An isoleucine at the end of a helix is the landmark of this site on a DUF6471 domain-containing protein from Pseudomonadota. Just beyond it, the chain turns into a loop carrying a glycine, a phenylalanine and a glutamine. The binder is an antibody Fv. Nothing described here has been made or assayed, and all structures and binding effects are predictions.

Target: MITQPDWTERASRYLKAELKRQGVTYDDLAARLNAIGFQETKASISNKISRGAFTAAFFLAALHVAGAQVVRIDDA

Starting design: VH: EVQLVQSGAEVKKPGSSVKVSCKASGYNFKNYAIHWVRQAPGQSLEWIGYILPANGVTDYNQKFKNRATLTVDNPTNTAYMELSSLRSEDTAFYYCVNLNVLSAYWGQGTLVTVSS VL: DIQLTQSPSTLSASVGDRVTITCRASESIEYDGKDQLTWFQQKPGKAPKLLMYATDKLESGVPSRFSGSGSGTEFTLTISSLQPDDFATYYCQQFLFGHASFGQGTKVEVK

A model of the two together, with the target as the first chain:
């Protein structure tokens, strides 16, 4: 049986895939987010991304500093 | 040690442009934003914008969005701030800053004087 | 954008005095349970120097007579016993979500 992933799993996969596409490690992401006023570590990012329950602000900021310009819901 | 070394003082006429350089050393240039801040003589600090060197992503203070351009040259670890359509009110010290929640490293400042 | 207002704008004090500088934000700067207010010290002809970060944490090499406190919209910098090296201008700063703003500065000068 094929089961649908929940939205937290889809969010996690989306952000992981985009970071990989952009060549951005979790260390890189932490540094870039902290350059715009966040307080993240590699560990905190790993936890947030693996849970997929991060805030919308975190999600959009992460995509921004990674260089993504568009979010397409059907790519999740 | 982290160092930001800026280009020398400039004297410009109204209506022209200026480009200030900021050479960074002592850290991984691509992973940290360079913020640009100015200070008119005897006045407070005013944020212009930032650039992330790894991918060129920028954001600007709305006041400067139409006149300021932030760029980087990654091979030389150098950031640039260009300000166009200069006015006398743009006379200020211009700083590049490696700004982080845990640290801030300032360049020495570049005086740009705009006079006829 | 978030405005920071410092008070007082100028402060006359003597060596040994207790000095308190206030920074008020036009809206809360709290995110994810944390406040990120930064204090800079600037002497004439010099670039600003990091004094305190994360509201209450001293930068390395900064004397313990400096302390910071506050949350949400109201923050303070205190110098417990003013020393000759402390006559300078002090700025508060926030850069939540990358958009930095600065207080107008507080000049601490000899009485």
């Amino acid at each position: 049986m094929i089961t649908q992933p929940d939205w937290t799993e889809r969010a996690s996969r989306y952000l992981k895939a985009e970071l990989k596409r952009q060549g951005v490690t979790y260390d890189d992401l932490a540094a870039r987010l902290n350059a715009i006023g966040f307080q993240e570590t590699k560990a905190s990012i790993s936890n947030k991304i693996s849970r997929g329950a991060f805030t919308a602000a975190f999600f959009l900021a992460a995509l921004h500093v990674a260089g993504a310009q568009v979010v397409r819901i059907d790519d999740a | 040690e982290v160092q930001l070394v800026q280009s020398g003082a400039e004297v410009k006429k109204p209506g022209s442009s200026v480009k200030v350089s900021c050479k960074a050393s002592g850290y991984n240039f691509k992973n940290y934003a360079i913020h640009w801040v100015r200070q008119a003589p005897g006045q407070s600090l005013e944020w212009i914008g930032y650039i992330l060197p790894a991918n060129g992503v920028t954001d600007y203070n709305q006041k400067f969005k139409n006149r300021a351009t932030l760029t980087v040259d990654n091979p030389t670890n150098t950031a640039y701030m260009e300000l166009s359509s200069l006015r006398s009110e743009d006379t200020a010290f211009y700083y590049c800053v490696n700004l982080n929640v845990l640290s801030a490293y300032w360049g020495q400042g570049t005086l740009v004087t705009v006079s006829s | 954008d978030i405005q920071l207002t410092q008070s007082p704008s100028t402060l006359s004090a003597s060596v040994g005095d207790r000095v308190t500088i206030t920074c008020r934000a036009s809206e809360s700067i709290e995110y994810d349970g944390k406040d990120q207010l930064t204090w800079f010290q600037q002497k004439p002809g010099k670039a600003p120097k990091l004094l305190m970060y994360a509201t209450d944490k001293l930068e390395s090499g900064v004397p313990s007579r400096f302390s910071g406190s506050g949350s949400g919209t109201e923050f303070t910098l205190t110098i417990s016993s003013l020393q000759p090296d402390d006559f300078a201008t002090y700025y508060c700063q926030q850069f939540l979500f990358g958009h930095a703003s600065f207080g107008q500065g507080t000049k601490v000068e000899v009485k």

Numbering is sequential along each chain. Binder residues carry the prefix VH or VL, and residues without one belong to the target.

At the outset, the isoleucine, Ile36, lies against VH Tyr50 and VL Phe95 and forms main-chain hydrogen bonds with VL Phe97 and VL Gly98. CDR-H2 covers Arg32, His64 and Val65, while CDR-L1 reaches Phe38, Gln39 and Lys48. Each mutant is compared with the parent sequence, the best design up to that point.

## Mutant 1

With VH L102F and VL Q36S, predicted affinity increases relative to the parent sequence. In CDR-H3, VH Leu102 has no steady contact, whereas phenylalanine packs on Gln39. In CDR-L1, serine gives up the glutamine's packing on Gln39 but keeps a hydrogen bond to it. A ring on one side and a small polar group on the other plausibly suit this amide. Both mutations are carried forward.

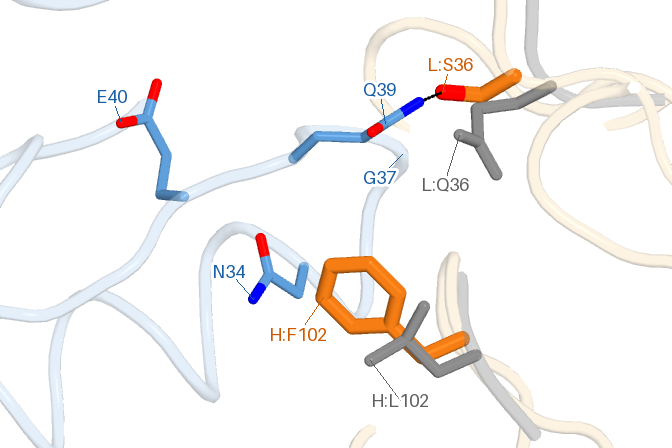
VL Q36S and VH L102F near Gly37 and Gln39, with old side chains in gray, new ones in orange and target residues in blue. In every panel, a dashed line is a polar contact in that particular model; only those that persist from model to model count as bonds in the text.

## Mutant 2

Modeling suggests that, upon VH A33L, VH V57L and VL G98K, the binder loses much of its affinity. VH Leu33 presses on Ala35 and Ile36, where alanine only grazes Ala35, and VH Leu57 still meets His64. VL Lys98 loses the glycine's main-chain bond to Ile36, and VH His35 its bond to Ala35. Added bulk may keep the helix end from seating.

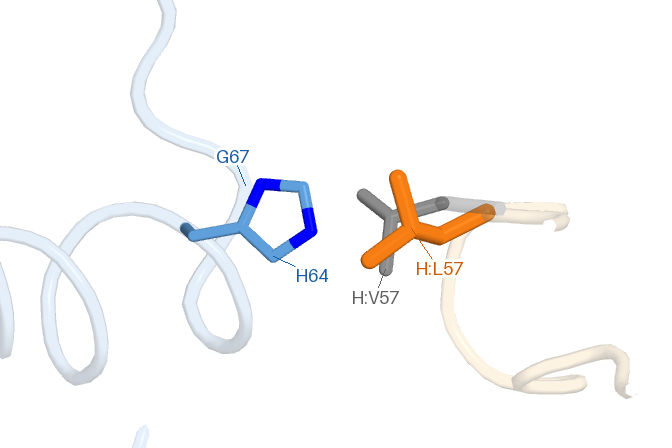
VH V57L beside His64 and Gly67.

## Mutant 3

Together, VL S36E, F95Y and L96E are predicted to weaken binding greatly. VL Glu36 touches Gln39 without the serine's hydrogen bond, VL Tyr95 keeps Ile36 and Gly37 but not Ala35, and VL Glu96 makes no lasting contact. Neighboring VL Phe97 loses both Ile36 and Phe38, which suggests a disturbed CDR-L3.

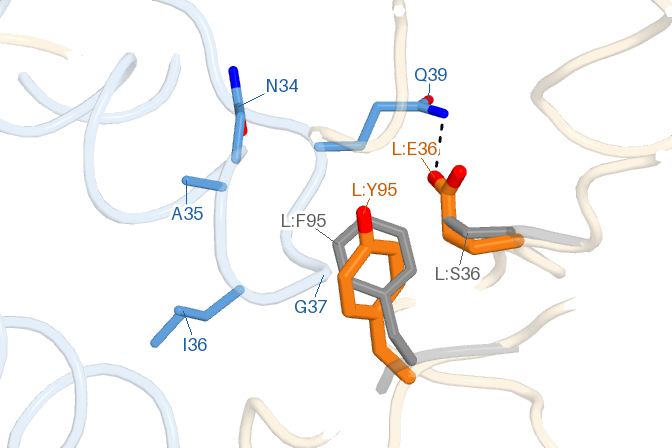
VL F95Y and S36E along the stretch from Asn34 to Gln39.

## Mutant 4

With VH A33G, Y50F and L52I, the binder likely ranks alongside the parent sequence, which is retained. Glycine, like alanine, only brushes Ala35. VH Phe50 still packs on Ile36 but has no hydroxyl for His64, and VH Ile52 keeps Arg32 while releasing Val65. Neither lost contact appears essential in this combination.

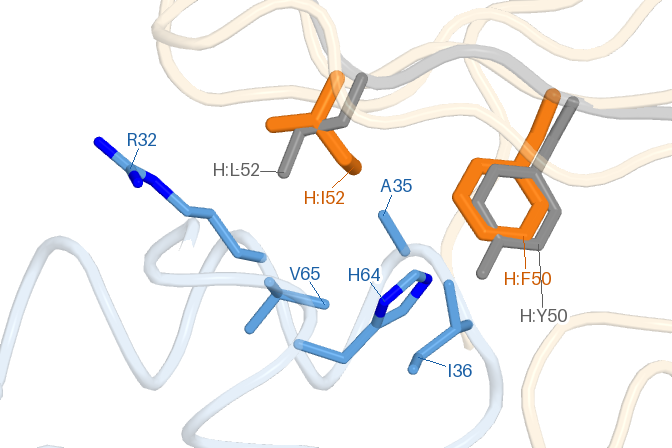
VH L52I and Y50F among Arg32, Ile36, His64 and Val65.

## Mutant 5

With VH A33V and VL K34T, computed affinity falls steeply. Valine makes fuller contact with Ala35 than alanine does, and threonine packs on Gln39 as lysine does. The contacts offer no clear cause, although both enlargements of VH Ala33 now coincide with large losses.

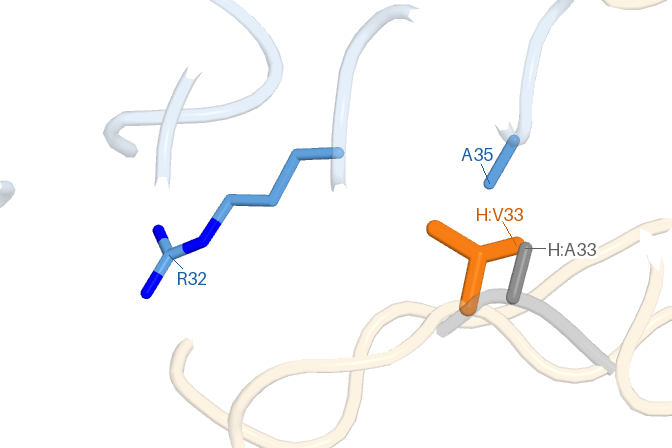
VH A33V next to Arg32 and Ala35.

## Mutant 6

In the mutant bearing VH L52N with VL D35I and F95I, predicted affinity is lower than that of the parent sequence. VH Asn52 trades packing on Val65 for a hydrogen bond to its backbone. VL Ile35 gains a main-chain bond to Gln39, while VL Ile95 no longer reaches Ala35 and VH Asn31 loses its bond to Asp28. The new polar contacts may not repay the lost hydrophobic cover.

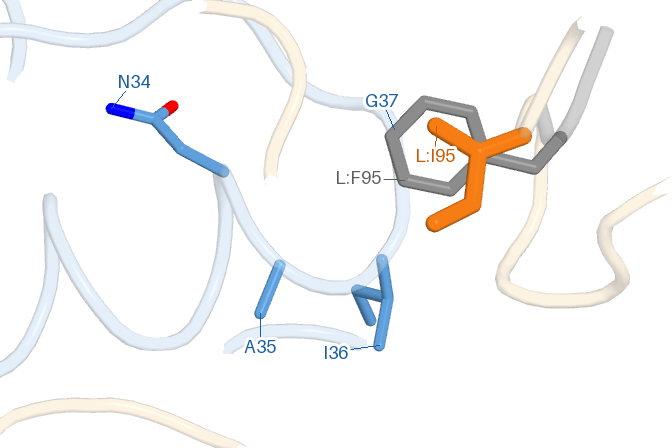
VL F95I facing Ala35, Ile36 and Gly37.

## Mutant 7

Modeling indicates that VL D32E, S36N and F95L cost the binder affinity. Glutamate reproduces the aspartate's salt bridge with Lys48 and its unfavorable proximity to Glu40. VL Leu95 keeps Ile36 and Gly37 but not Ala35. VL Asn36 fails to hydrogen-bond to Gln39, a possible cause shared with mutant 3.

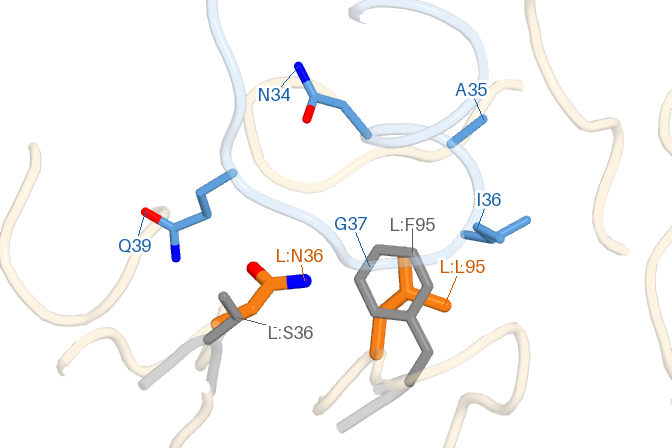
VL F95L and S36N near Ile36, Gly37 and Gln39.

## Mutant 8

The pair VH L52D and L99T sharply weakens modeled binding. VH Leu52 packs on Arg32 and Val65 and VH Leu99 skims Ala35, but neither replacement holds any steady contact. Even with an arginine on offer, aspartate finds no partner, perhaps because a short, charged side chain is costly to bury on this largely nonpolar patch.

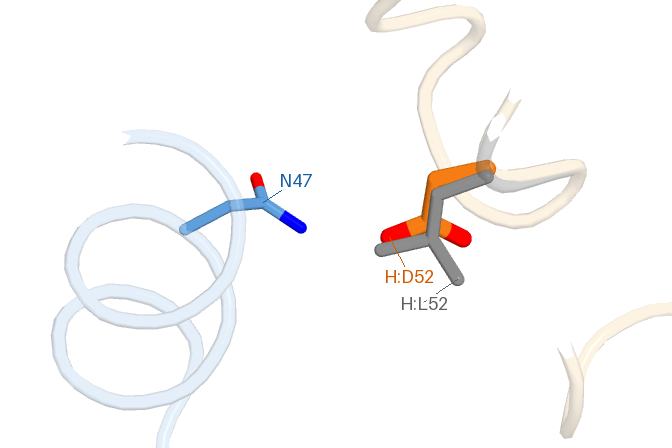
VH L52D, with the old binder laid onto the new pose and Asn47 drawn.

## Mutant 9

With VH V57L, VH V101I and VL F95L, the binder is expected to rank far below the parent sequence. VH Leu57 still meets His64. VH Ile101 touches Gly37 and Gln39 but loses the valine's main-chain bond to Asn34 and its packing on Asn34 and Phe38, while VL Leu95 retains only Gly37. Hydrogen bonds to Ala35, His64 and Val65 also vanish, suggesting that these conservative changes shift the whole fit.

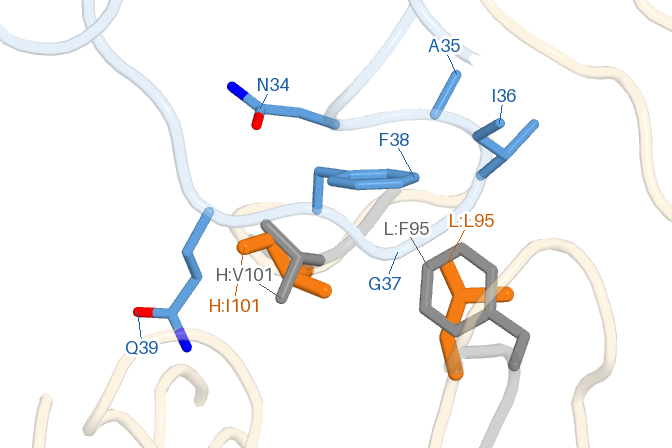
VH V101I and VL F95L around residues Asn34 to Gln39.

## Mutant 10

With VH L52Q and VL A54L, predicted affinity drops. Glutamine preserves the leucine's contacts with Arg32 and Val65 and adds a bond to the Val65 backbone. In CDR-L2, VL Leu54 packs on Gln39, which alanine hardly reaches, but VH Phe102 loses that contact. The two may compete for the same glutamine.

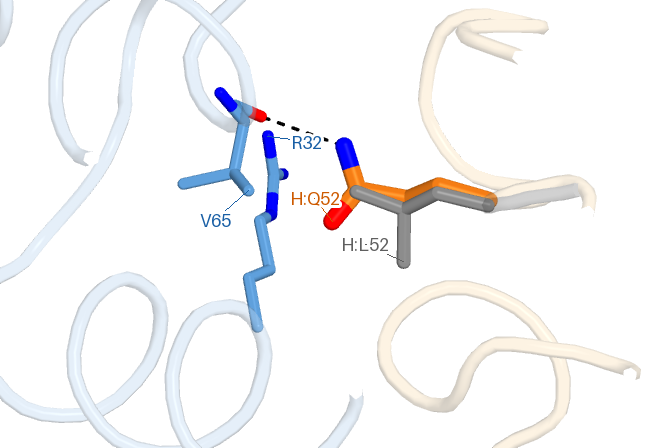
VH L52Q beside Arg32 and Val65.

## Mutant 11

For VH L52I with VL D32F and F97V, computed affinity is far below that of the parent sequence. VH Ile52 keeps both of the leucine's partners. VL Phe32 exchanges the Lys48 salt bridge for packing on Phe38, Thr55 and Ala57, and VL Tyr31 loses its bond to Thr55. VL Val97 forfeits the main-chain bond to Ile36 and the ring's contacts with Phe38 and Ala57. The VL changes are the likelier cause, since isoleucine is tolerated in mutant 4.

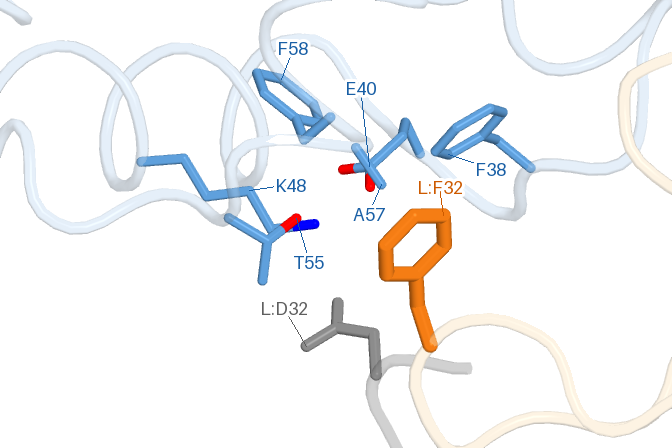
VL D32F among Phe38, Lys48, Thr55 and Ala57.

## Mutant 12

Upon VH A54D, N100H and F102A, the modeled binder loses affinity. VH Asp54 turns a glancing contact with Arg32 into a salt bridge, and VH His100 packs on Asn34 as asparagine does. However, VH Ala102 cannot reach Gln39, VH Leu52 leaves Arg32, and CDR-H1 loses contacts with Asp28 and Ala31. The ion pair apparently does not offset these losses.

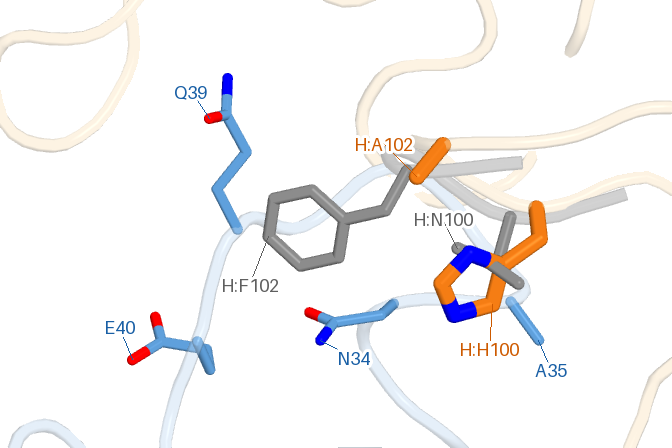
VH N100H and F102A near Asn34 and Gln39.

## Mutant 13

VH T58Y and VL Y31S are predicted to weaken binding. VH Thr58 is marginal to His64, and tyrosine there finds no steady partner. VL Tyr31 both packs on Phe38 and hydrogen-bonds to Thr55, whereas serine merely grazes Phe38. It is probably too short to place its hydroxyl where the ring does.

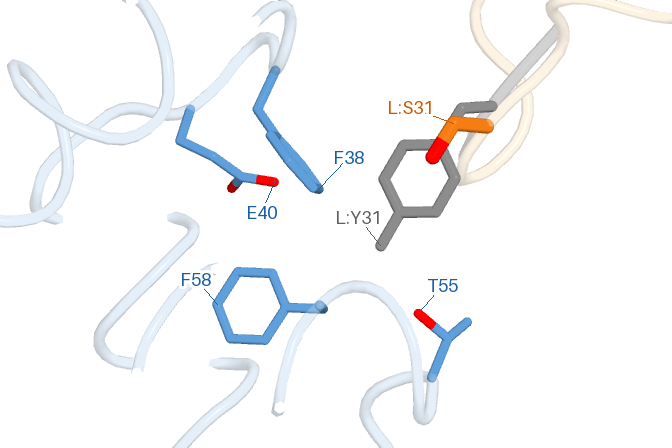
VL Y31S opposite Phe38 and Thr55.

## Mutant 14

With VH F29Y, VH F102Y and VL F95M, the binder likely ranks above the parent sequence. VH Tyr102 adds Asn34 to the existing Gln39 contact, and VH Asn31 packs on Asp28, although VH residue 29 stays off the interface. VL Met95 holds Ile36 and Gly37 without Ala35, so losing that contact cannot by itself account for the earlier declines. No single mutation can be credited, and all three are carried forward.

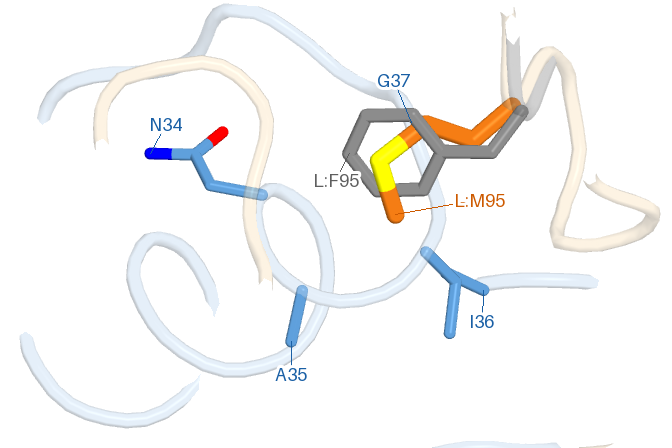
VL F95M beside Ala35, Ile36 and Gly37.

## Mutant 15

With VH L52Y and Y102F, predicted affinity stays about where it was. VH Tyr52 extends the leucine's contacts to Ala35 and Ile36 and hydrogen-bonds to the Arg32 backbone. VH Phe102 keeps Asn34 and Gln39, but VL Asp35 loses a main-chain bond to Gln39. Gain and loss may cancel, and the parent sequence stands.

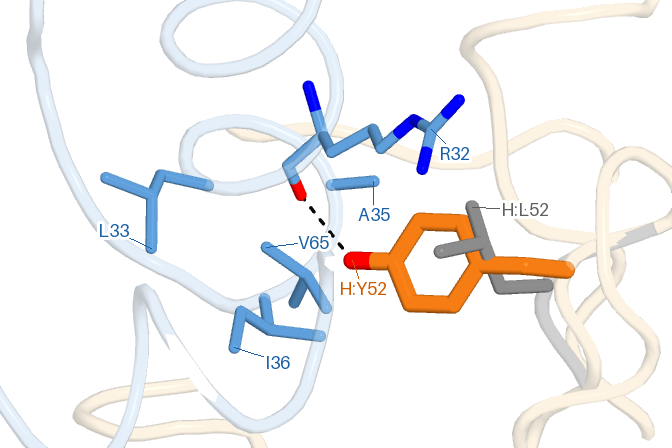
VH L52Y among Arg32, Ala35, Ile36 and Val65.

## Mutant 16

Combining VH L52Y and Y102F with VL A100S gives a modeled affinity that matches the parent sequence. The two rings behave as in mutant 15, and VL Met95 now touches Ala35. Neither alanine nor serine at VL position 100 engages the target, so this addition looks neutral. The mutant is not adopted.

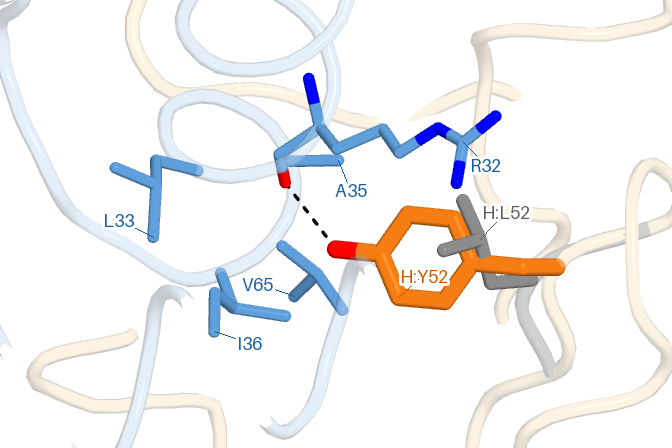
VH L52Y against Arg32, Leu33, Ala35, Ile36 and Val65.

## Mutant 17

Modeling suggests that, upon VH Y32V, VH L52Y and VL D35N, the binder gains affinity. VH Tyr52 again spans Arg32, Ala35, Ile36 and Val65, this time with VH Tyr102 in place and the main-chain bond to Gln39 preserved by VL Asn35. VH residue 32 makes no steady contact before or after, and VH Asn100 leaves Asn34. The broader packing may contribute, but is not isolated. All three mutations enter the parent sequence.

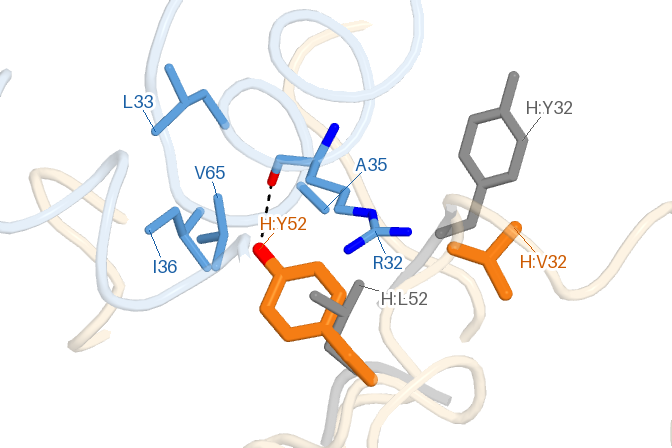
VH L52Y and Y32V, with Arg32, Ala35, Ile36 and Val65.

## Mutant 18

VH A54V, VH V57G and VL Y31K together weaken predicted binding. VH Val54 stays peripheral to Arg32, and glycine gives up most of the valine's contact with His64. VL Lys31 still lies on Phe38 but, like serine earlier, makes no bond to Thr55. VL Asn35 also loses its bond to Gln39. The deficit is probably spread across these sites.

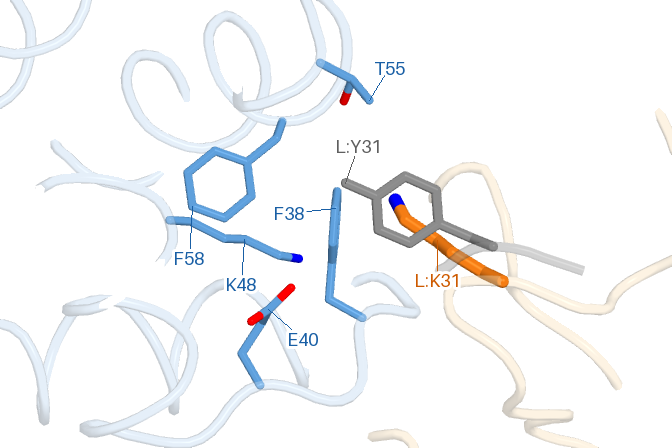
VL Y31K near Phe38, Glu40 and Thr55.

## What the target asks of a binder

Mutant 17 is the best design overall, with a confidently modeled interface and predicted binding far better than at the start. It carries VH F29Y, Y32V, L52Y and L102Y, and VL D35N, Q36S and F95M.

Final design: VH: EVQLVQSGAEVKKPGSSVKVSCKASGYNYKNVAIHWVRQAPGQSLEWIGYIYPANGVTDYNQKFKNRATLTVDNPTNTAYMELSSLRSEDTAFYYCVNLNVYSAYWGQGTLVTVSS VL: DIQLTQSPSTLSASVGDRVTITCRASESIEYDGKNSLTWFQQKPGKAPKLLMYATDKLESGVPSRFSGSGSGTEFTLTISSLQPDDFATYYCQQMLFGHASFGQGTKVEVK

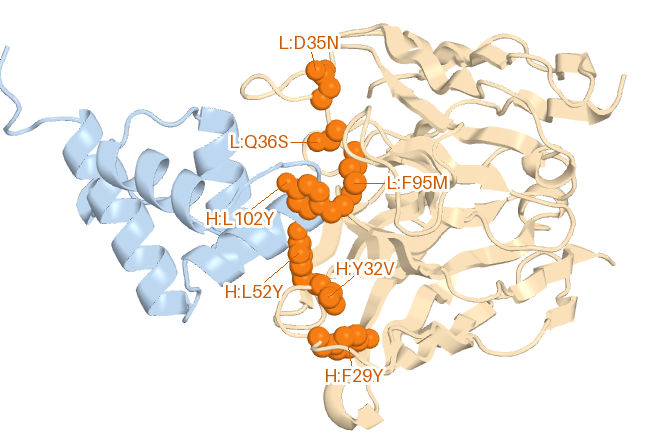
The final complex, with the target in pale blue, the binder in pale orange and side chains that differ from the start as orange spheres.

The predictions favor a close fit to the main chain from Asn34 to Ile36, held by hydrogen bonds from VH Val101, VH His35, VL Phe97 and VL Gly98. Around it they favor a ring at VH 50, methionine or phenylalanine at VL 95, and tyrosine or an aliphatic side chain at VH 52. VH 33 is best kept small, and VH 57 as valine.

In the loop, the models favor an aromatic residue at VH 102 and serine at VL 36 for Gln39, VL Tyr31 and VL Phe97 for Phe38, and VL Asp32 for Lys48. Extra bulk at VH 33, 57 or 101 or VL 98, an acid or amide at VH 52, and loss of the rings at VH 102, VL 31 or VL 97 all accompany weaker predicted binding. Because these mutations come in groups, each preference remains an inference.